Biochemist: The target is a DUF4258 domain-containing protein from Micromonosporaceae: MARRSVWVAVLNISWRTAEKISHRHQLTADEVRDAVVCVAGLTYAWDVDVERGERAIVQVHLRGRPALVVLYPTDDPIGDIWNLGSAYFTDT

The starting nanobody is: EVQLVESGGGLVQPGRSLTLSCAASGFSASDSFNGWYRQAPGKQRELVAAISDKPTYIADSVKGRFTISRDNAKNSIYLQMNSLRPEDTALYYCAARDVPLSKLYWGQGTQVTVSS

Here is the predicted structure of the unmutated complex.
């Protein structure tokens, strides 16, 4: 298998990312963490960003609305610690 | 075939210490990510501490109080919990991810209750 399953034990969210998702998408860091951290059976696809490399795009529901959560791996040995890239609603 | 067995939980007074043990069988702990998680009633499960060759994570809420270690000869992982507080009350789980198979294994958990 070329790619591992996505398990998010820890989600790092920088101040800038938290401000971005709050300002642009009205999402809090806490609700994003609640949707992905220690959640079994996440639905995701692997993707490659031209500048930042490999990432996982996770499908969730936030406040009952469909949303995407963008995760970048860290250099931890097993890949269970992730950096949040973005989160946004996908309806309309 | 893969088995994780936790032990060492119990009822203790605040300020006391406990050592949790996790014995692994059916795979080598040296080829995996090993961690202790906890879940308090009504709360989401959280990673408390993790180790590979060396400790690689410790949660902010337990820094300076909890230490994780591994004994490869016994295929076992330990969580030393010092200066216990009532908010540390939770069901504690040992977990391991087999890196080659990308599969996550869980023990059944051991209860830690910190009560004055």
């Amino acid at each position: 298998m070329a790619r591992r399953s996505v398990w998010v034990a820890v989600l790092n969210i920088s101040w800038r990312t938290a401000e971005k998702i709050s300002h642009r998408h009205q999402l809090t860091a806490d609700e994003v963490r609640d949707a992905v951290v220690c959640v079994a059976g996440l639905t995701y696809a692997w993707d490659v960003d031209v500048e930042r490399g490999e990432r996982a795009i996770v499908q969730v529901h936030l406040r009952g609305r469909p949303a995407l959560v963008v995760l970048y791996p860290t250099d931890d040995p097993i890949g269970d610690i992730w950096n949040l890239g973005s989160a946004y609603f996908t309806d309309t | 075939e893969v088995q994780l067995v936790e032990s060492g939980g119990g009822l203790v007074q605040p300020g006391r210490s406990l050592t949790l043990s996790c014995a692994a069988s059916g795979f080598s702990a040296s080829d995996s990510f090993n961690g202790w998680y906890r879940q308090a009633p009504g709360k989401q499960r959280e990673l408390v501490a993790a180790i590979s060759d060396k400790p690689t994570y410790i949660a902010d809420s337990v820094k300076g109080r909890f230490t994780i270690s591994r004994d490869n000869a016994k295929n076992s992982i330990y969580l030393q919990m010092n200066s216990l507080r009532p908010e540390d009350t939770a069901l504690y789980y040992c977990a391991a991810r087999d890196v080659p198979l990308s599969k996550l294994y869980w023990g059944q958990g051991t209860q830690v209750t910190v009560s004055s």

Where does it sit?

Structural biologist: All structures and outcomes here are computed, with no experimental check. Numbering is sequential along each chain. The binder's framework covers target W7, A9, V10 and C38. CDR1 and CDR2 meet target P77, I78 and I81, while CDR3 reaches S5, W7 and D80.

Biochemist: Binder F33 rests on target I78, Y57 lies against V10 and I81, and the S102 backbone hydrogen-bonds to S5. What do F33W, Y57R and S102Y do?

Structural biologist: The mutant ranks far worse, with no reliable pose. Larger rings may crowd the site, or arginine may suit the hydrophobic patch poorly.

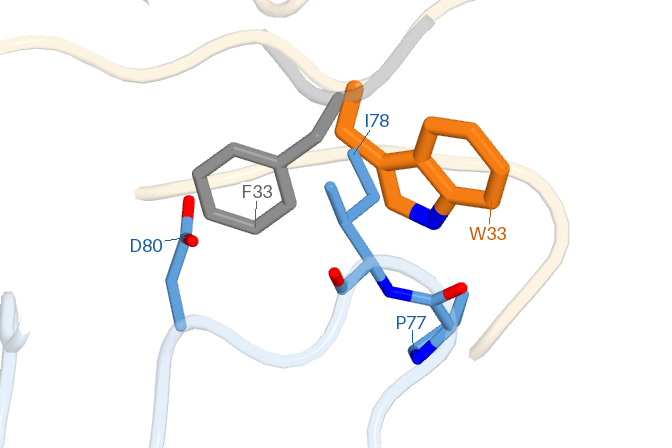
F33W overlaid on the earlier pose near target P77, I78 and D80, with the old side chain gray, the new orange and the target blue. Only one of the repeated predictions is pictured each time, with dashes for its possible hydrogen bonds; the description keeps to bonds found in a majority of the models.

Biochemist: What about T56I and L104A, where threonine touches target P77 and leucine touches W7?

Structural biologist: The predicted effect is strongly negative, and the binder's placement becomes uncertain. Alanine may cover too little of the tryptophan ring.

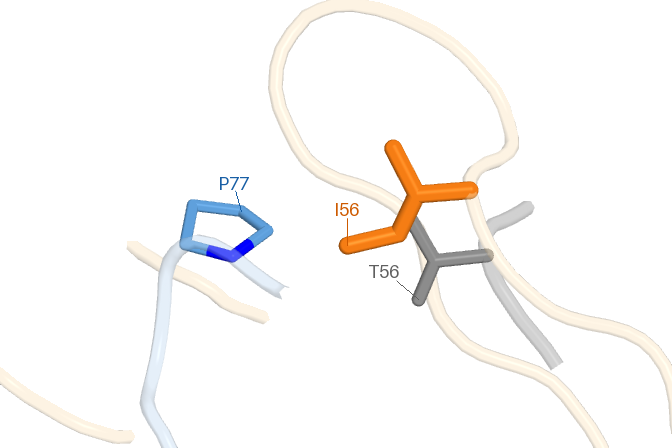
T56I beside target P77.

Biochemist: Binder R97 forms a salt bridge with target D80, touches I78 and, like S102, hydrogen-bonds to S5. How do R97Y and S102H fare?

Structural biologist: Predicted binding is much weaker, without a dependable pose. Tyrosine cannot replace the salt bridge, which is one plausible cause.

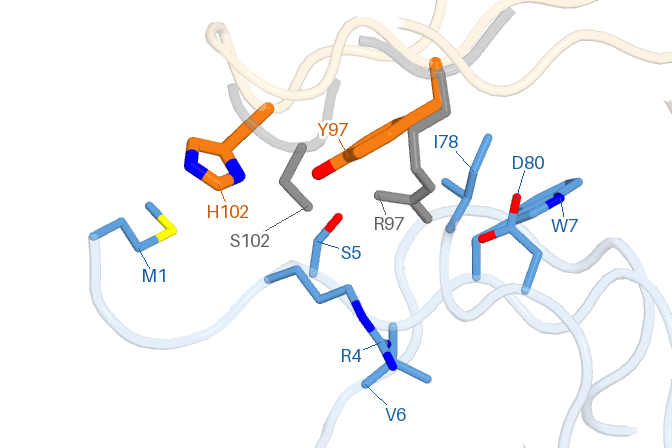
R97Y and S102H overlaid on the earlier pose near target S5, W7 and D80.

Biochemist: Suppose S32Y, at a position with no steady contact, accompanies L104A beside target W7?

Structural biologist: That ranks far worse too, and cannot be placed confidently. Suspicion falls on the recurring L104A, though it is not isolated.

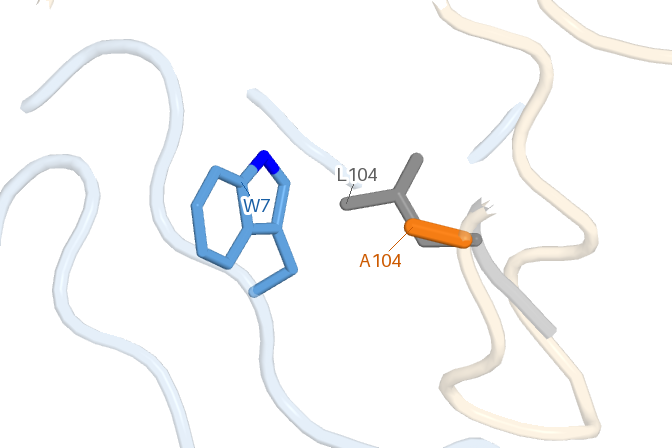
L104A overlaid on the earlier pose beside target W7.

Biochemist: Neither binder D98 nor K103 touches the target consistently. What happens with D98E and K103E?

Structural biologist: The pair is predicted to be helpful and becomes the running best. Neither glutamate makes a steady contact, so the contacts leave the gain unexplained.

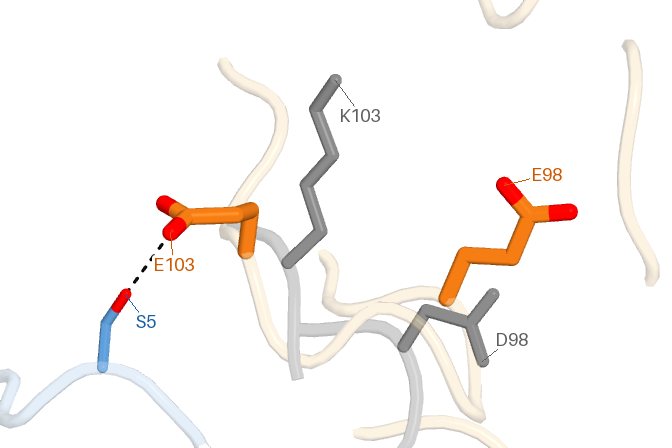
D98E and K103E with target S5.

Biochemist: Building on that, what about P100D and L104P? P100 has no regular partner, and L104 lies on target W7.

Structural biologist: This mutant ranks better, so both swaps carry forward. The D100 backbone hydrogen-bonds to target S5, and P104 still meets W7. Binder R97 gains packing against W7 and D80 and a hydrogen bond to the S5 backbone. Proline restricts backbone shape, so relocating it may fit CDR3 to the site.

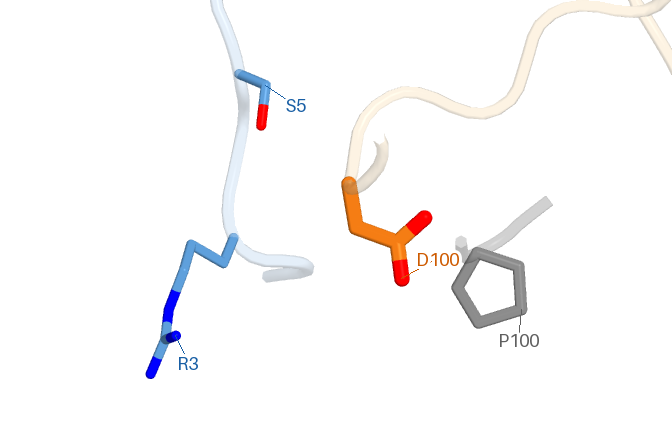
P100D near target R3 and S5, with the old binder overlaid on the new pose.

Biochemist: And Y57M with R97V? The tyrosine covers target V10 and I81, and the arginine engages S5, W7 and D80.

Structural biologist: They are predicted to be very harmful, and no clear pose emerges. Valine lacks arginine's reach and charge, though losing the aromatic ring may also matter.

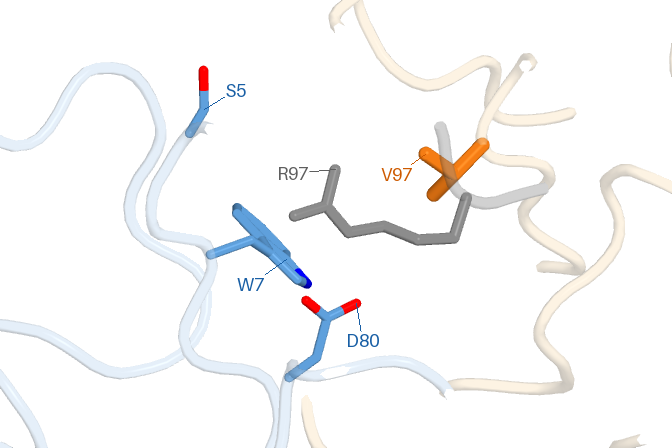
R97V overlaid on the earlier pose near target S5, W7 and D80.

Biochemist: Binder V99 shares a backbone hydrogen bond with target S5, and P104 touches W7. What do V99P and P104A give?

Structural biologist: Much weaker predicted binding. P99 only grazes S5, although A104 still meets W7. Binder R97 loses its bond to the S5 backbone, and L47 leaves target A9. Either swap could be reshaping the loop.

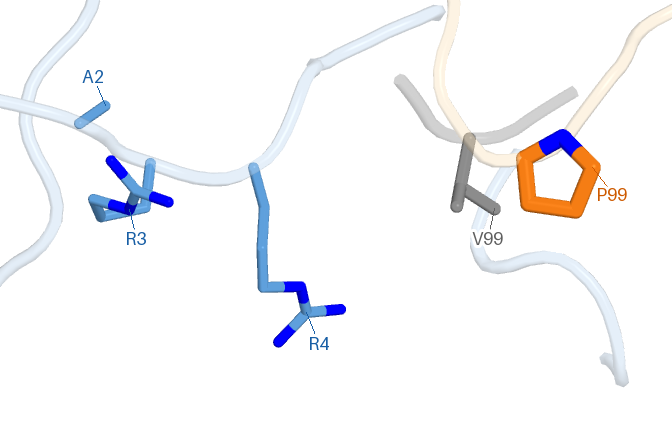
V99P near target A2, R3 and R4.

Biochemist: What if P104A, beside target W7, comes with F33P, replacing the ring against P77 and I78?

Structural biologist: The predicted effect is strongly negative. P33 keeps I78 and A104 keeps W7, but hydrogen bonding to target S5 shifts from binder V99 and D100 to R97 and L101. Binder E103 also loses a contact it had acquired with W7. Perhaps P104 matters for loop shape as well as packing.

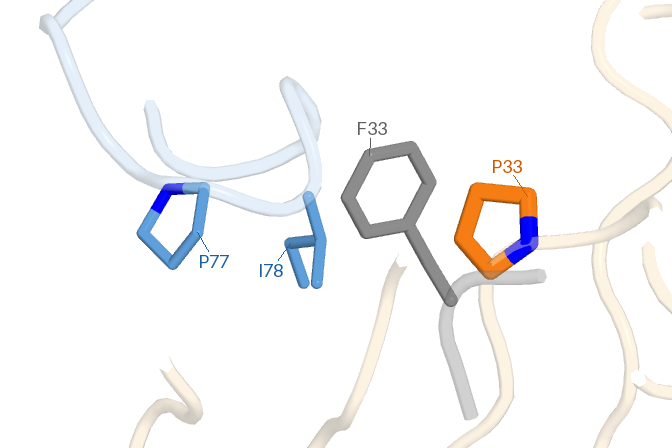
F33P beside target P77 and I78.

Biochemist: How about F33Y, S52K and S102D? F33 meets target P77 and I78, S52 brushes P77, and S102 skims S5 through W7, A40 and G41.

Structural biologist: Together they are predicted to be harmless, ranking about level, and the running best stands. Y33 keeps I78 and hydrogen-bonds to target D76, D102 settles against G41, and K52 finds no lasting partner. New contacts need not bring a net gain.

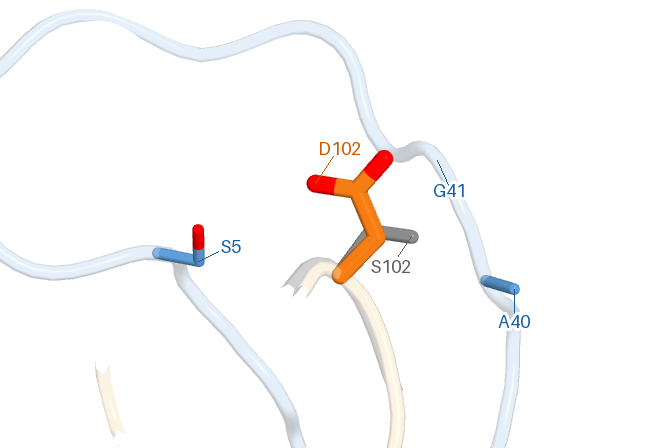
S102D near target S5, A40 and G41.

Biochemist: And F33Y and S102D with V99P, where valine's backbone bonds to target S5?

Structural biologist: Predicted binding is stronger, making this the running best. Y33 packs against target I78 and D80 and hydrogen-bonds to D80. P99 keeps the S5 bond and touches R4, D102 meets G41, and binder A50 reaches I78. Tyrosine plausibly suits a spot that is both hydrophobic and acidic, but the swaps share the credit. V99P is evidently acceptable in this setting, with P104 retained.

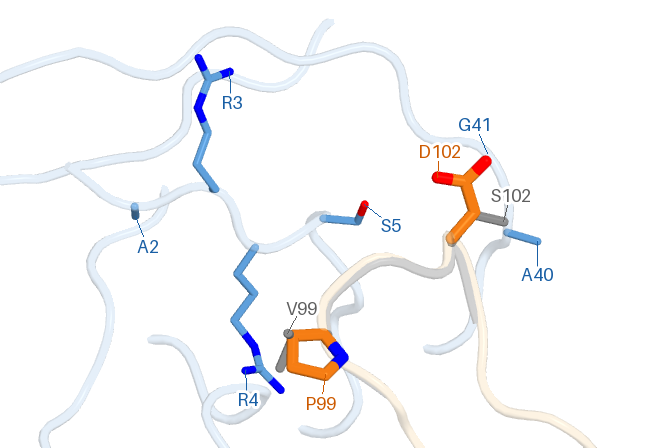
S102D and V99P near target R4, S5, A40 and G41.

Biochemist: From there, what do T56I, D102S and P104A do? T56 now lacks a steady contact, D102 touches target G41, and P104 touches W7.

Structural biologist: The mutant ranks far worse. I56 gains target P77 and I78 and A104 keeps W7, but S102 makes only glancing contacts and P99 leaves R4. A less well organized CDR3 may outweigh the added packing.

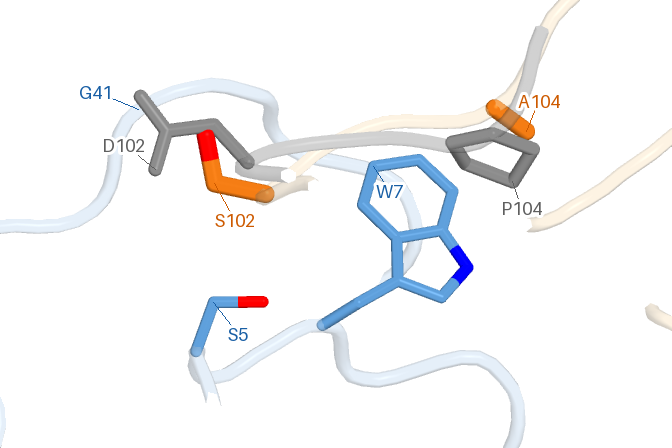
D102S and P104A near target S5, W7 and G41.

Biochemist: Binder R97 engages target S5, W7 and D80 but sits near the like-charged R4, while E103 lies against W7 and A40. What about R97I and E103Q?

Structural biologist: That pair is predicted to be very harmful, leaving no trustworthy pose. Any relief from repulsion probably matters less than the lost salt bridge.

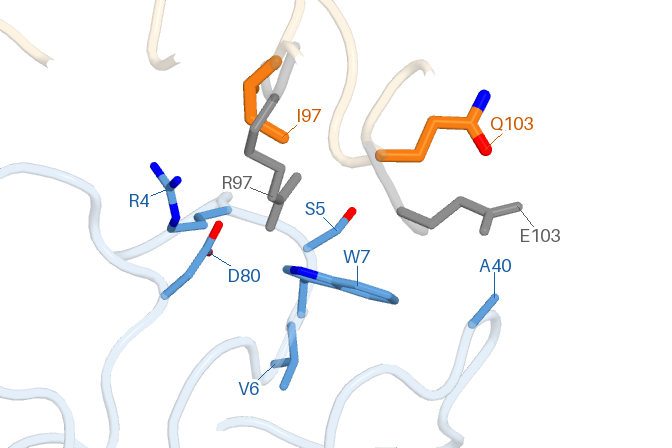
R97I and E103Q overlaid on the earlier pose near target R4, W7, A40 and D80.

Biochemist: Take Y57F, R97T and D100N. Their current partners include target V10 and I81, D80, and S5, respectively.

Structural biologist: Predicted binding is far weaker, and the pose is unresolved. I suspect R97T, the most drastic chemical change, although the other swaps cannot be cleared.

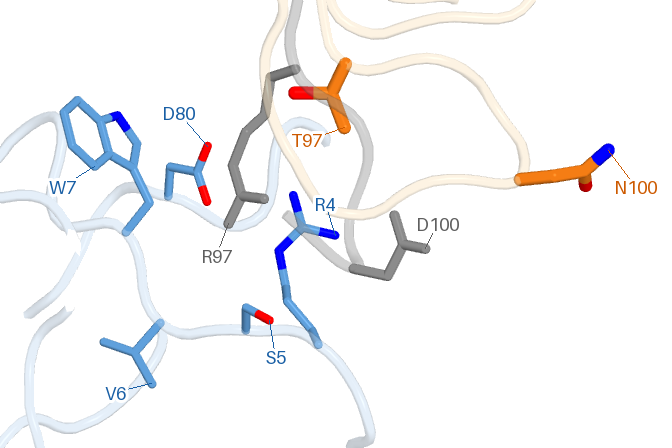
R97T and D100N overlaid on the earlier pose near target R4, S5, W7 and D80.

Biochemist: What of Y57L, P99G and L101V? Y57 covers target V10 and I81, P99 meets R4 and S5, and L101 just brushes S5.

Structural biologist: They rank far worse. L57 touches I78 and I81 but misses V10, G99 keeps the S5 bond but loses R4, and V101 remains marginal. Binder R45 also leaves target C38. Reduced coverage and a more flexible loop could both contribute.

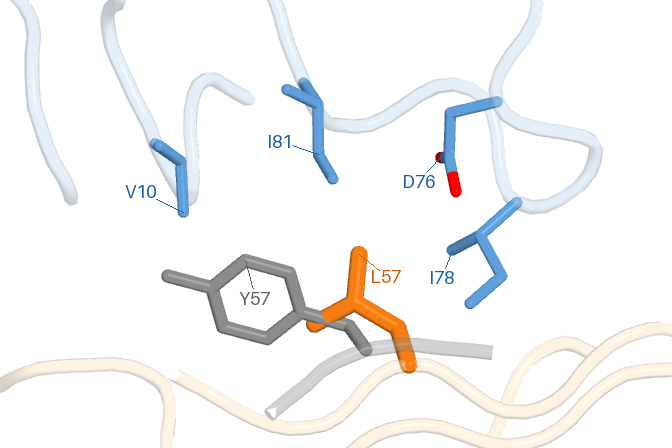
Y57L near target V10, D76, I78 and I81.

Biochemist: How do P99D and E103I fare, with the proline on target R4 and S5, and the glutamate on W7 and A40?

Structural biologist: The predicted effect is negative. D99 forms a salt bridge with R4, and I103 retains W7 and A40. However, binder positions 99 and 100 lose their backbone bonds to S5, and D102 leaves G41. The new charge pair apparently fails to compensate.

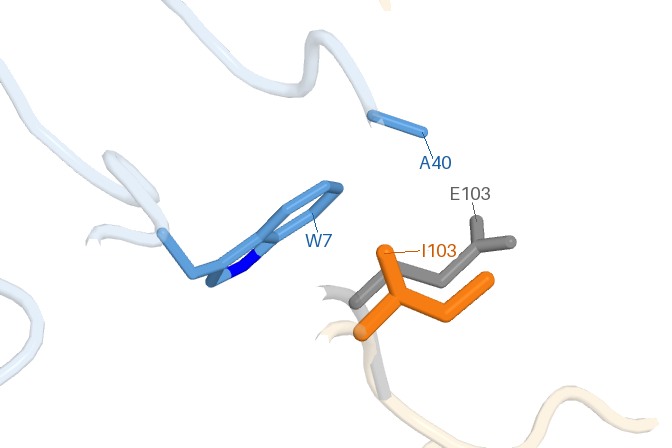
E103I beside target W7 and A40.

Biochemist: And D31S with E103D? D31 lightly touches target R4, and E103 rests on W7 and A40.

Structural biologist: This mutant ranks worse. S31 has no steady partner, while D103 keeps A40 and hydrogen-bonds to the G41 backbone but loses W7. Binder Y33 also trades target D80 for P77. Aspartate may be too short to reach the tryptophan.

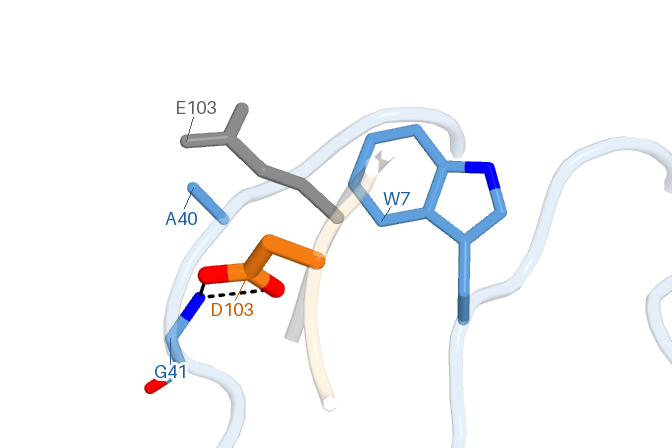
E103D near target W7, A40 and G41.

Biochemist: Which design is best overall?

Structural biologist: The one carrying F33Y, D98E, V99P, P100D, S102D, K103E and L104P, which has a confidently predicted interface and ranks far better than the start: EVQLVESGGGLVQPGRSLTLSCAASGFSASDSYNGWYRQAPGKQRELVAAISDKPTYIADSVKGRFTISRDNAKNSIYLQMNSLRPEDTALYYCAAREPDLDEPYWGQGTQVTVSS

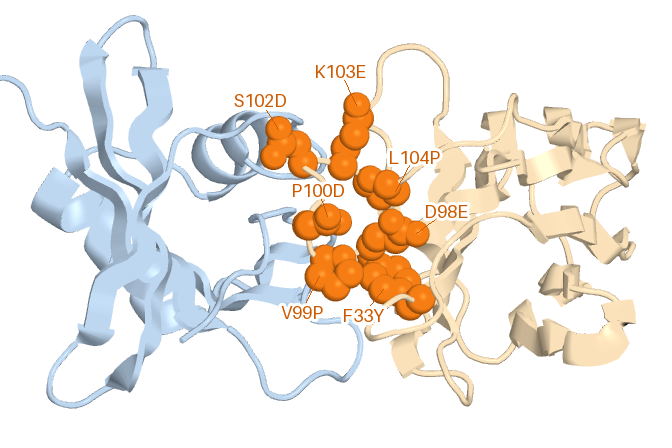
The final complex, with the target pale blue, the binder pale orange and the changed side chains as orange spheres.

Biochemist: So what does this target want from a binder?

Structural biologist: The predictions favor arginine at binder position 97, reaching target S5, W7 and D80. They favor tyrosine at 33 against I78 and D80, and at 57 against V10 and I81. Target W7 is surrounded by binder Y37, E103, P104 and W106, while the unchanged R45 and L47 cover target C38, A9 and V10. The preferred CDR3 is acidic and shaped by prolines, with the P99 and D100 backbones bonding to target S5 and D102 resting on G41.

The predictions argue against replacing binder R97 or Y57, putting alanine at 104, or giving up the S5 backbone bonds for a new salt bridge. Since every mutant combines swaps, these preferences for individual positions remain inferences.